# Nanobody design against a Klebsiella pneumoniae glycosyltransferase family 32 protein

Target sequence: MIPKIIHCIWLGGRELPALERKCIESWSIYNPDYKVIIWDEKNLVINDPEYNSAYEKKQWAYCADLARMKILYEYGGFYLDTDMEAIASFDNLLSYSFFAGKEDDEMINGAILGAEKDMNLYFLFMKK

Starting nanobody, numbered sequentially rather than by an antibody scheme: QVQLVESGGGLVQAGGSLRLSCAASGSLADNLYMGWYRQAPGKQRELVAAITSSGRTVYADSVKGRFTISRDNAKNTVYLQMNSLKPGDTAVYYCNLLINEGGSFVRYWGQGTQVTVSS

Predicted complex (target, then binder):
């Protein structure tokens, strides 16, 4: 089962804007038994030359793409982009081993992901 | 540390009203919201109403128009006015507070107060 943890990533050192804060609040309001973790430079440790190079170049979106795979592998749970608002509980998704939202019929949208701990999701989002 | 003190539950006839209170003490810097959740026998805990630090309110569909959440910032107290109560509102009602402590969200729960609506 997917663990009751919600992850998001916010890099670059700026305060969360009001919209993103509203979205994160919605996750907590509708999912009261879930832990919510905001990953930033203070608590995110990644020993990966590709990540470190991207971070030095301030490629925040690429950093987030790399980091969410490693976070979900290490902890499992749900990953959400900070602009995704919850309108209901995620409890119905817990029975999946893996979950991803779709943007259209031909693409997997990385804005919401769910996975059990120790799942290798790298092939889903790093292929080009 | 934060402590939550709930009051106002009880037994009421269908169609009646109750007002729940939840007072929070301690450090409330970076409070995200305060709210009420309920759990009926054999059911999962569900959202009833929440009010954010900015004053935005959220209600479960089942209580919209009957319940009103409000907040007294000076007393760090949240209230739930429950009108037109139905037997289906019978549950233990829990106060909840979410704060950001050093980049981690920490929840505090009250002990719960029983609301029983008789037909």
């Amino acid at each position: 089962m997917i663990p009751k943890i919600i992850h998001c990533i916010w890099l670059g050192g700026r305060e969360l804007p009001a919209l993103e804060r509203k979205c994160i609040e919605s996750w907590s309001i509708y999912n009261p038994d879930y832990k919510v973790i905001i990953w930033d430079e203070k608590n995110l440790v990644i020993n990966d030359p590709e990540y470190n190079s991207a971070y030095e170049k301030k490629q925040w979106a690429y950093c987030a793409d790399l980091a969410r795979m490693k976070i979900l592998y290490e902890y499992g749970g749900f990953y959400l982009d900070t602009d995704m608002e919850a309108i209901a509980s995620f409890d119905n998704l817990l029975s999946y081993s893996f979950f991803a939202g779709k943007e259209d019929d031909e693409m997997i949208n990385g804005a919401i992901l769910g996975a059990e701990k120790d799942m290798n999701l790298y092939f889903l989002f790093m292929k080009k | 540390q934060v402590q939550l003190v709930e009051s106002g539950g009880g037994l009421v006839q269908a169609g009646g009203s109750l007002r729940l209170s939840c007072a929070a003490s301690g450090s409330l810097a970076d409070n995200l919201y305060m709210g009420w959740y309920r759990q009926a026998p054999g059911k999962q805990r569900e959202l009833v109403a929440a009010i954010t630090s900015s004053g935005r309110t959220v209600y479960a569909d089942s209580v919209k128009g009957r319940f009103t959440i409000s907040r007294d910032n000076a007393k760090n107290t949240v209230y739930l006015q429950m009108n037109s109560l139905k037997p289906g509102d019978t549950a233990v009602y829990y106060c909840n507070l979410l704060i950001n402590e050093g980049g981690s969200f920490v929840r505090y729960w009250g002990q719960g107060t029983q609301v029983t609506v008789s037909s």

All structures here are computed, so every effect on binding is a prediction, not a measurement.

## 1. L98H and S104I

When L98H and S104I are modeled together in CDR3, the complex is destabilized. Neither the starting nanobody nor this variant settles into a reliable pose, so contacts cannot explain the difference. The start remains the working design.

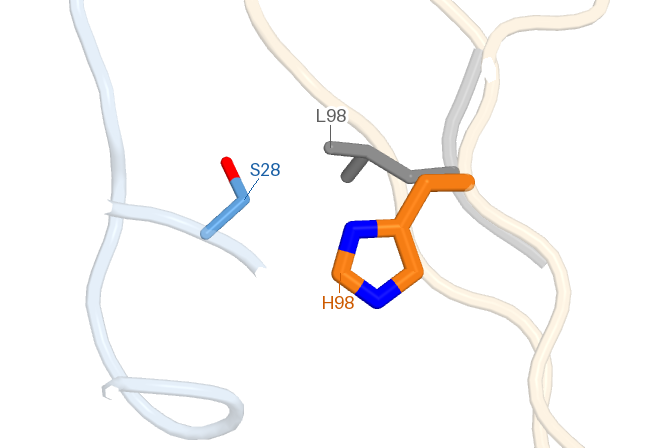
L98H near target S28, with the old side chain in gray, the new one in orange and target residues in blue. Dashes in these pictures mark polar contacts in a single prediction; the description keeps to bonds found in a majority of the models.

## 2. Y33L and S104I

With Y33L and S104I applied, contact with the target should strengthen. A credible pose now emerges: CDR1 residue L33 rests against I29 on a target helix, while I104 grazes K35 and V36 on a target strand. Leucine is a plausible hydrophobic partner for isoleucine, though the two mutations share the credit. Both enter the working design.

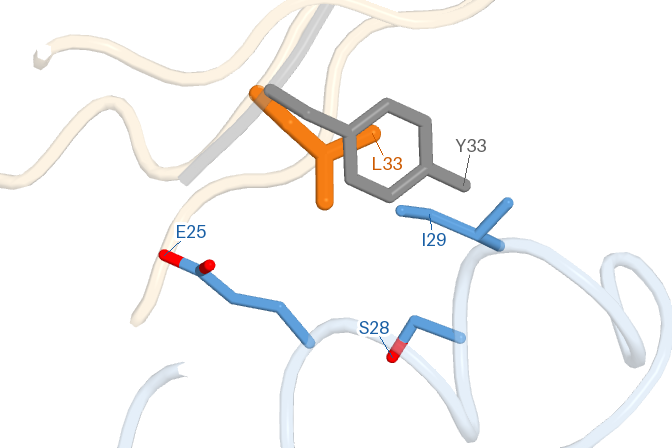
Y33L with target E25, S28 and I29.

## 3. L32V and R107T

L32V with R107T is expected to weaken binding sharply. In the working design, CDR1 residue L32 brushes target E25, and CDR3 residue R107 lies against target S28 and P32, hydrogen bonding to their backbones. The variant has no dependable pose. Both replacements are shorter and may fail to reach these partners. Neither is kept.

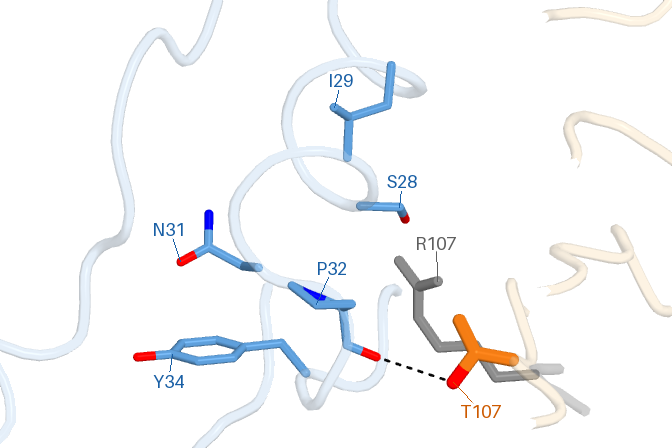
R107T with target S28, I29, N31, P32 and Y34.

## 4. G102S and R107Y

G102S with R107Y is flagged for a possible large affinity loss. CDR3 residue G102 only skims target N43 beforehand, whereas R107 holds the backbone of target S28 and P32. The pose again becomes uncertain. A rigid aromatic ring may fit poorly where the flexible arginine lies, although this pair does not isolate that effect. The working design stands.

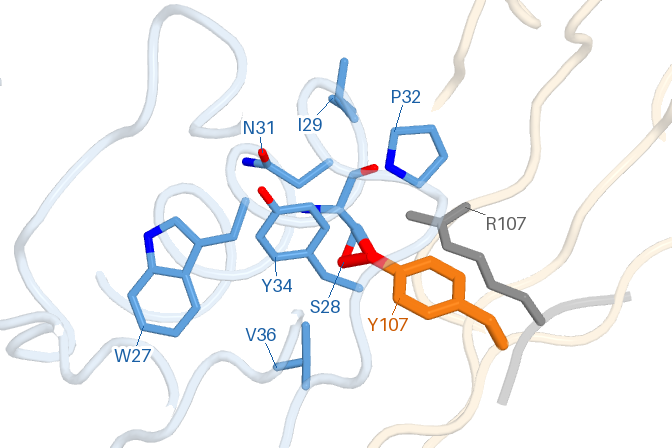
R107Y with target W27, S28, I29, N31, P32, Y34 and V36.

## 5. A29E and T52S

In the variant carrying A29E and T52S, the predicted interaction is essentially preserved. Binder position 29, in CDR1, has no lasting target contact as either residue. In CDR2, removing threonine's methyl group reduces packing against target E25 to a light touch, apparently at little cost. Neither mutation is carried forward.

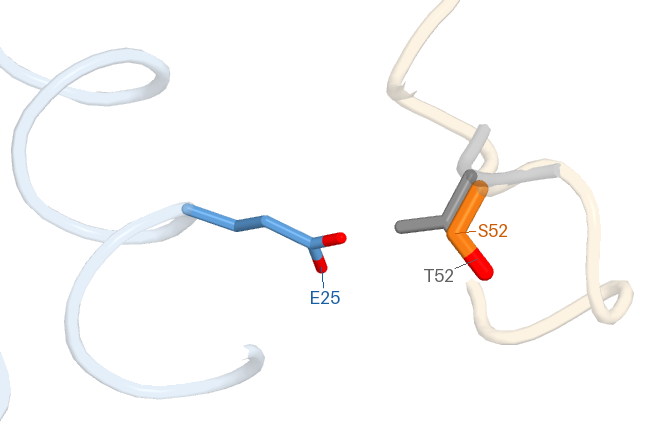
T52S beside target E25.

## 6. L98H and F105I

Modeling L98H with F105I stabilizes the complex. Where L98 only grazes target S28, H98 packs against it and adds a hydrogen bond, which leucine's side chain cannot make. I105 gives up phenylalanine's packing on target I24 and I38 but retains both packing and a backbone hydrogen bond with V36.

Nearby, binder L32 settles against target E25, and R107 shifts from target S28 to Y34. The gain may reflect this broader reseating, since L98H also appears in the unfavorable first variant. Both mutations join the working design.

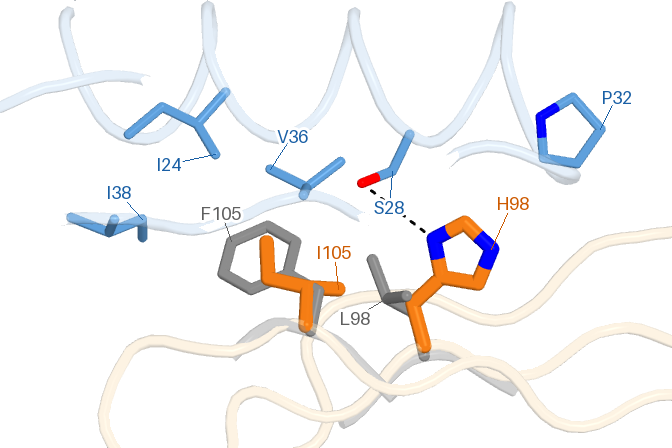
F105I and L98H with target I24, S28, P32, V36 and I38.

## 7. S54R and V106N

Once S54R and V106N are applied, contact with the target should strengthen greatly. The direct contacts explain little: CDR2 position 54 has no steady partner before or after, and CDR3 residue N106 gains only a faint touch on target K35.

More changes elsewhere. H98 packs on target P32, R107 on K35, and framework W109 hydrogen bonds to target D33, while the bonds from H98 to S28 and from R107 to the Y34 backbone disappear. A better fit around the target's P32–Y34 loop may be responsible. Both mutations are kept.

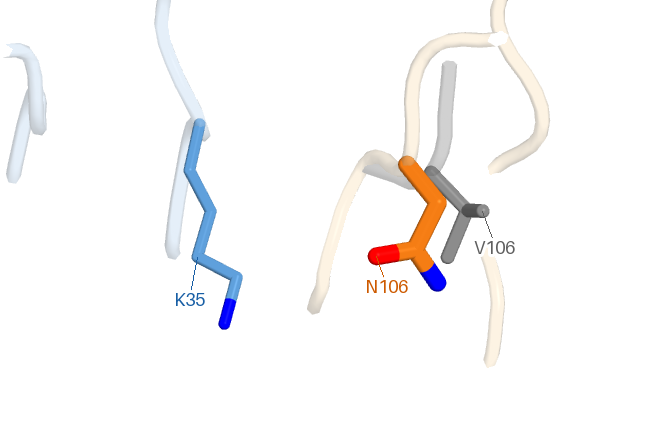
V106N beside target K35.

## 8. A50Q and T52D

A50Q and T52D together are expected to weaken binding severely. These CDR2 positions pack against the target helix, A50 on I29 and T52 on E25, and the variant loses its defined pose. Glutamine may crowd a spot suited to alanine, and aspartate would place a negative charge beside the glutamate. Either could contribute, and both are dropped.

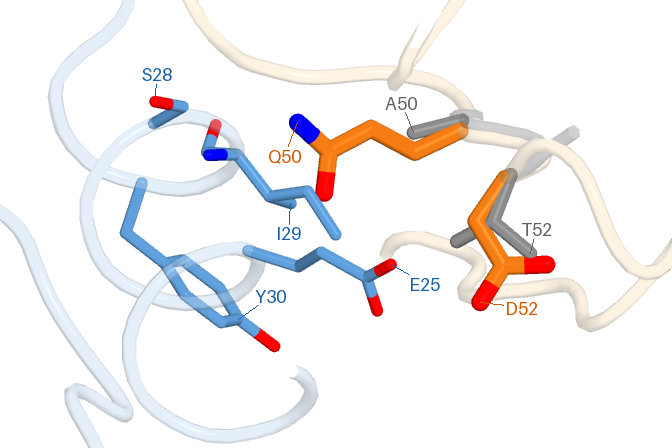
A50Q and T52D laid onto the earlier design's pose, with target E25, S28, I29 and Y30.

## 9. N96H and N106Y

N96H with N106Y raises a flag for a possible steep drop in affinity. CDR3 position 96 still just reaches target P32, but Y106 loses the light contact with K35. H98 regains its bond to target S28, and R107 bonds to the P32 and Y34 backbones.

However, binder L47 no longer packs on target Y30, H98 comes off P32, and W109 loses its bond to D33. This partly undoes the rearrangement in variant 7, suggesting that those loop contacts matter more than the added hydrogen bonds. The working design is unchanged.

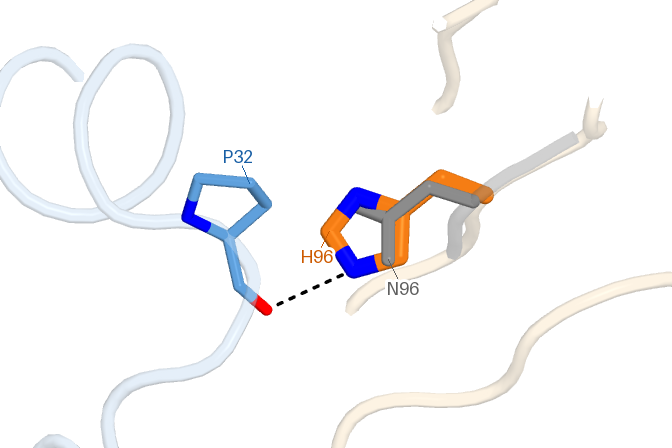
N96H beside target P32.

## 10. V58L and H98L

With V58L and H98L, the modeled interaction is much weaker. Beforehand, CDR2 residue V58 packs on target I29, and H98 on S28 and P32. Afterward, no pose is well defined. Leucine may fill the space at 98 less well than a flat, polar ring, or the extra bulk at 58 may crowd I29. Neither is retained.

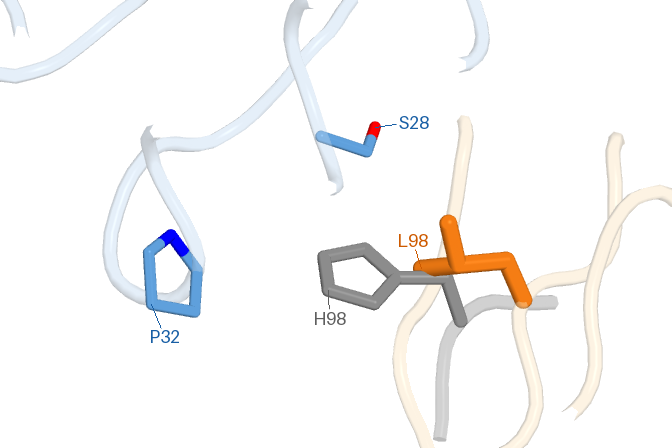
H98L with target S28 and P32.

## 11. G102S and I104V

When G102S and I104V are modeled, the complex is largely unaffected. S102 skims target N43 as glycine does, and V104 packs on K35 as isoleucine does. Both positions appear to tolerate small changes, which points toward R107Y as the likelier problem in variant 4. The working design stays as it is.

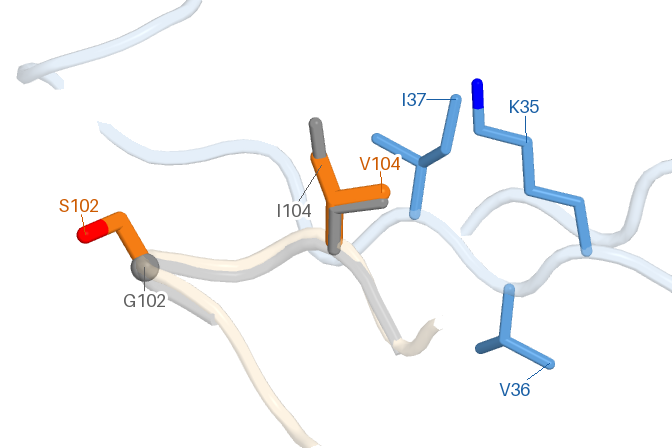
I104V and G102S with target K35, V36 and I37.

## 12. L28I and R107G

Applying L28I and R107G should strengthen contact with the target. Binder position 28, in CDR1, has no steady contact either way. By now R107 packs along target D33, Y34 and K35 and bonds to the D33 backbone; glycine leaves only a slight touch on P32.

Meanwhile, H98 gains a hydrogen bond to the target P32 backbone, perhaps because removing the long side chain lets it move closer. Arginine is thus dispensable in this setting, although the threonine and tyrosine variants fare badly on an earlier design. Both mutations are carried forward.

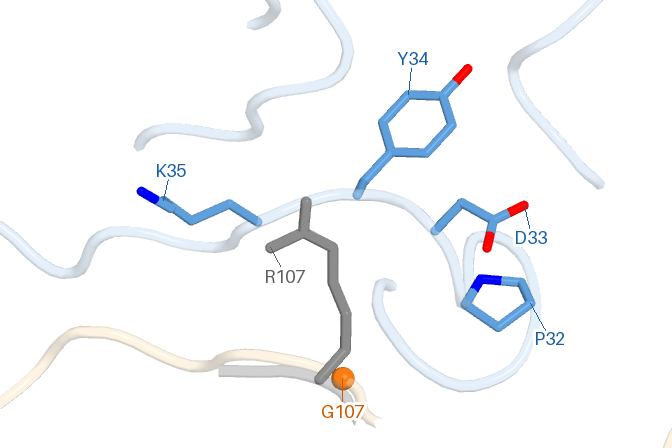
R107G with target P32, D33, Y34 and K35.

## 13. N96S and H98Y

N96S plus H98Y is expected to weaken binding. Y98 reproduces histidine's packing on target S28 and P32 and its bond to the P32 backbone, but the shorter S96 no longer reaches P32. Binder V58 gains packing on target I29, while W109 loses its hydrogen bond to D33. That loss, also seen in variant 9, may account for the decline. Both mutations are discarded.

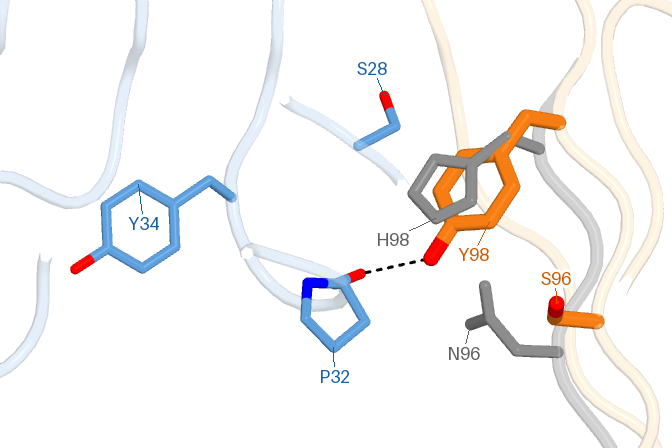
H98Y and N96S with target S28, P32 and Y34.

## 14. L33P and H98F

The flag on L33P with H98F is a possible affinity loss. Binder P33 keeps leucine's packing on target E25 and I29, and F98 still sits against S28 and P32. Phenylalanine has no side-chain donor, however, and the hydrogen bond to the P32 backbone disappears. Proline may also strain the binder's backbone. Neither is adopted.

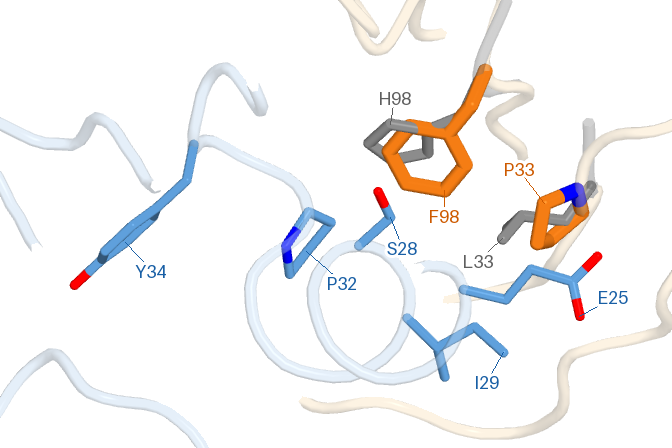
H98F and L33P with target E25, S28, I29, P32 and Y34.

## 15. L33F and G103D

In the L33F and G103D variant, the predicted interaction is weakened. F33 stays on target I29 but trades E25 for S28. CDR3 residue D103 preserves glycine's backbone hydrogen bond with target I38, yet brings a negative charge close to target D40. Repulsion is a plausible cause, possibly alongside the shifted helix packing. The working design is retained.

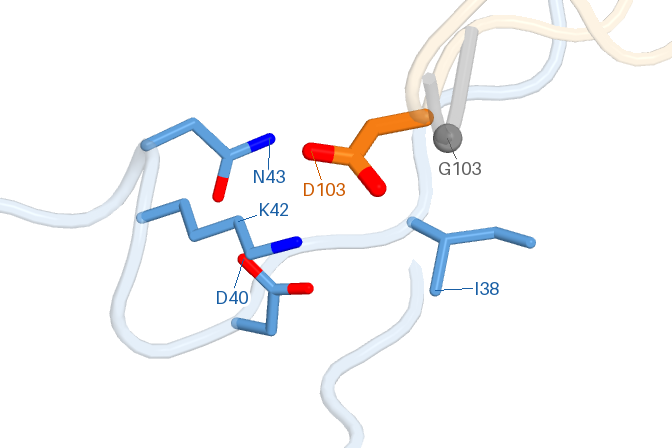
G103D with target I38, D40, K42 and N43.

## 16. T52Q and I105S

Modeled together, T52Q and I105S destabilize the complex. T52 packs only on target E25, whereas Q52 also reaches I29 and K22 and bonds to the K22 backbone. Binder S53 gains hydrogen bonds to E25, and I104 packs on target I37.

Against this, S105 keeps its backbone bond with target V36 but loses the hydrophobic packing there. E25 also loses its packing with binder L32 and its salt bridge with R56. These losses seem to outweigh the new contacts, and neither mutation is kept.

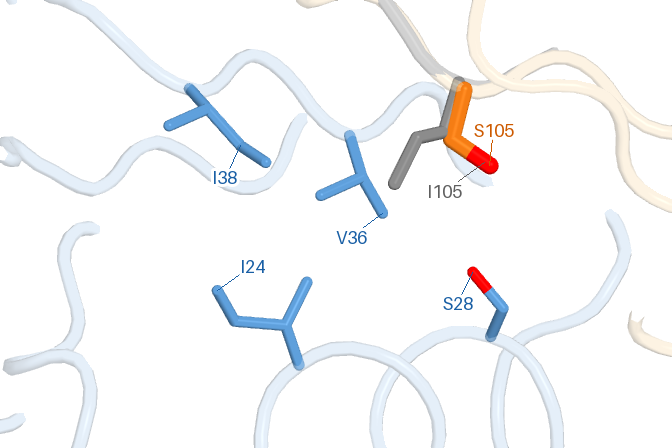
I105S with target I24, S28, V36 and I38.

## Final design

Variant 12 is the best overall and is predicted to bind far better than the start, with a confidently modeled interface. It carries L28I, Y33L, S54R, L98H, S104I, F105I, V106N and R107G.

Final sequence: QVQLVESGGGLVQAGGSLRLSCAASGSIADNLLMGWYRQAPGKQRELVAAITSRGRTVYADSVKGRFTISRDNAKNTVYLQMNSLKPGDTAVYYCNLHINEGGIINGYWGQGTQVTVSS

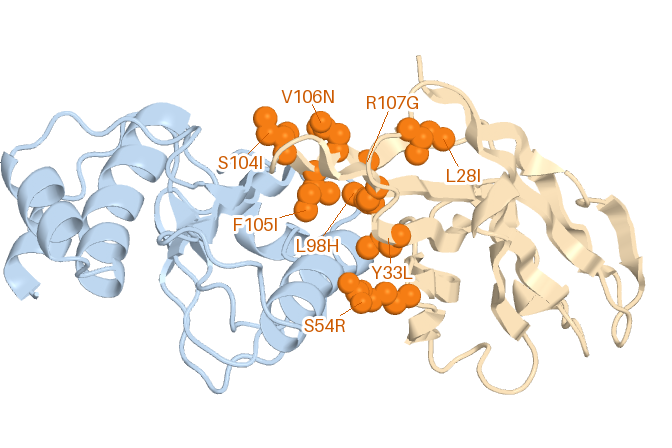
The final complex, with the target in pale blue, the binder in pale orange and side chains that differ from the start as orange spheres.

## What the predictions favor

On the target helix, the predictions favor compact hydrophobic side chains around I29, supplied by binder L33, L47 and A50, with framework Y37 bonding to the I29 backbone. Target E25 suits packing from binder L32, L33 and T52, plus a positive partner in R56.

At the target loop, the preferred residue at binder position 98 is histidine, which packs on S28 and P32 and bonds to the P32 backbone. Target D33 takes a salt bridge from framework R45 and a hydrogen bond from W109. The best design has asparagine at 96 and 106 and glycine at 107.

Along the target strand, binder G103 and I105 pair through their backbones with I38 and V36. A branched hydrophobic side chain suits 105, and either isoleucine or valine at 104 covers target K35.

Since all mutations come in pairs, what to avoid is inferred: acidic residues facing target E25 or D40, extra bulk at binder 50, a small polar residue at 105, and changes that cost the bonds to target P32 or D33.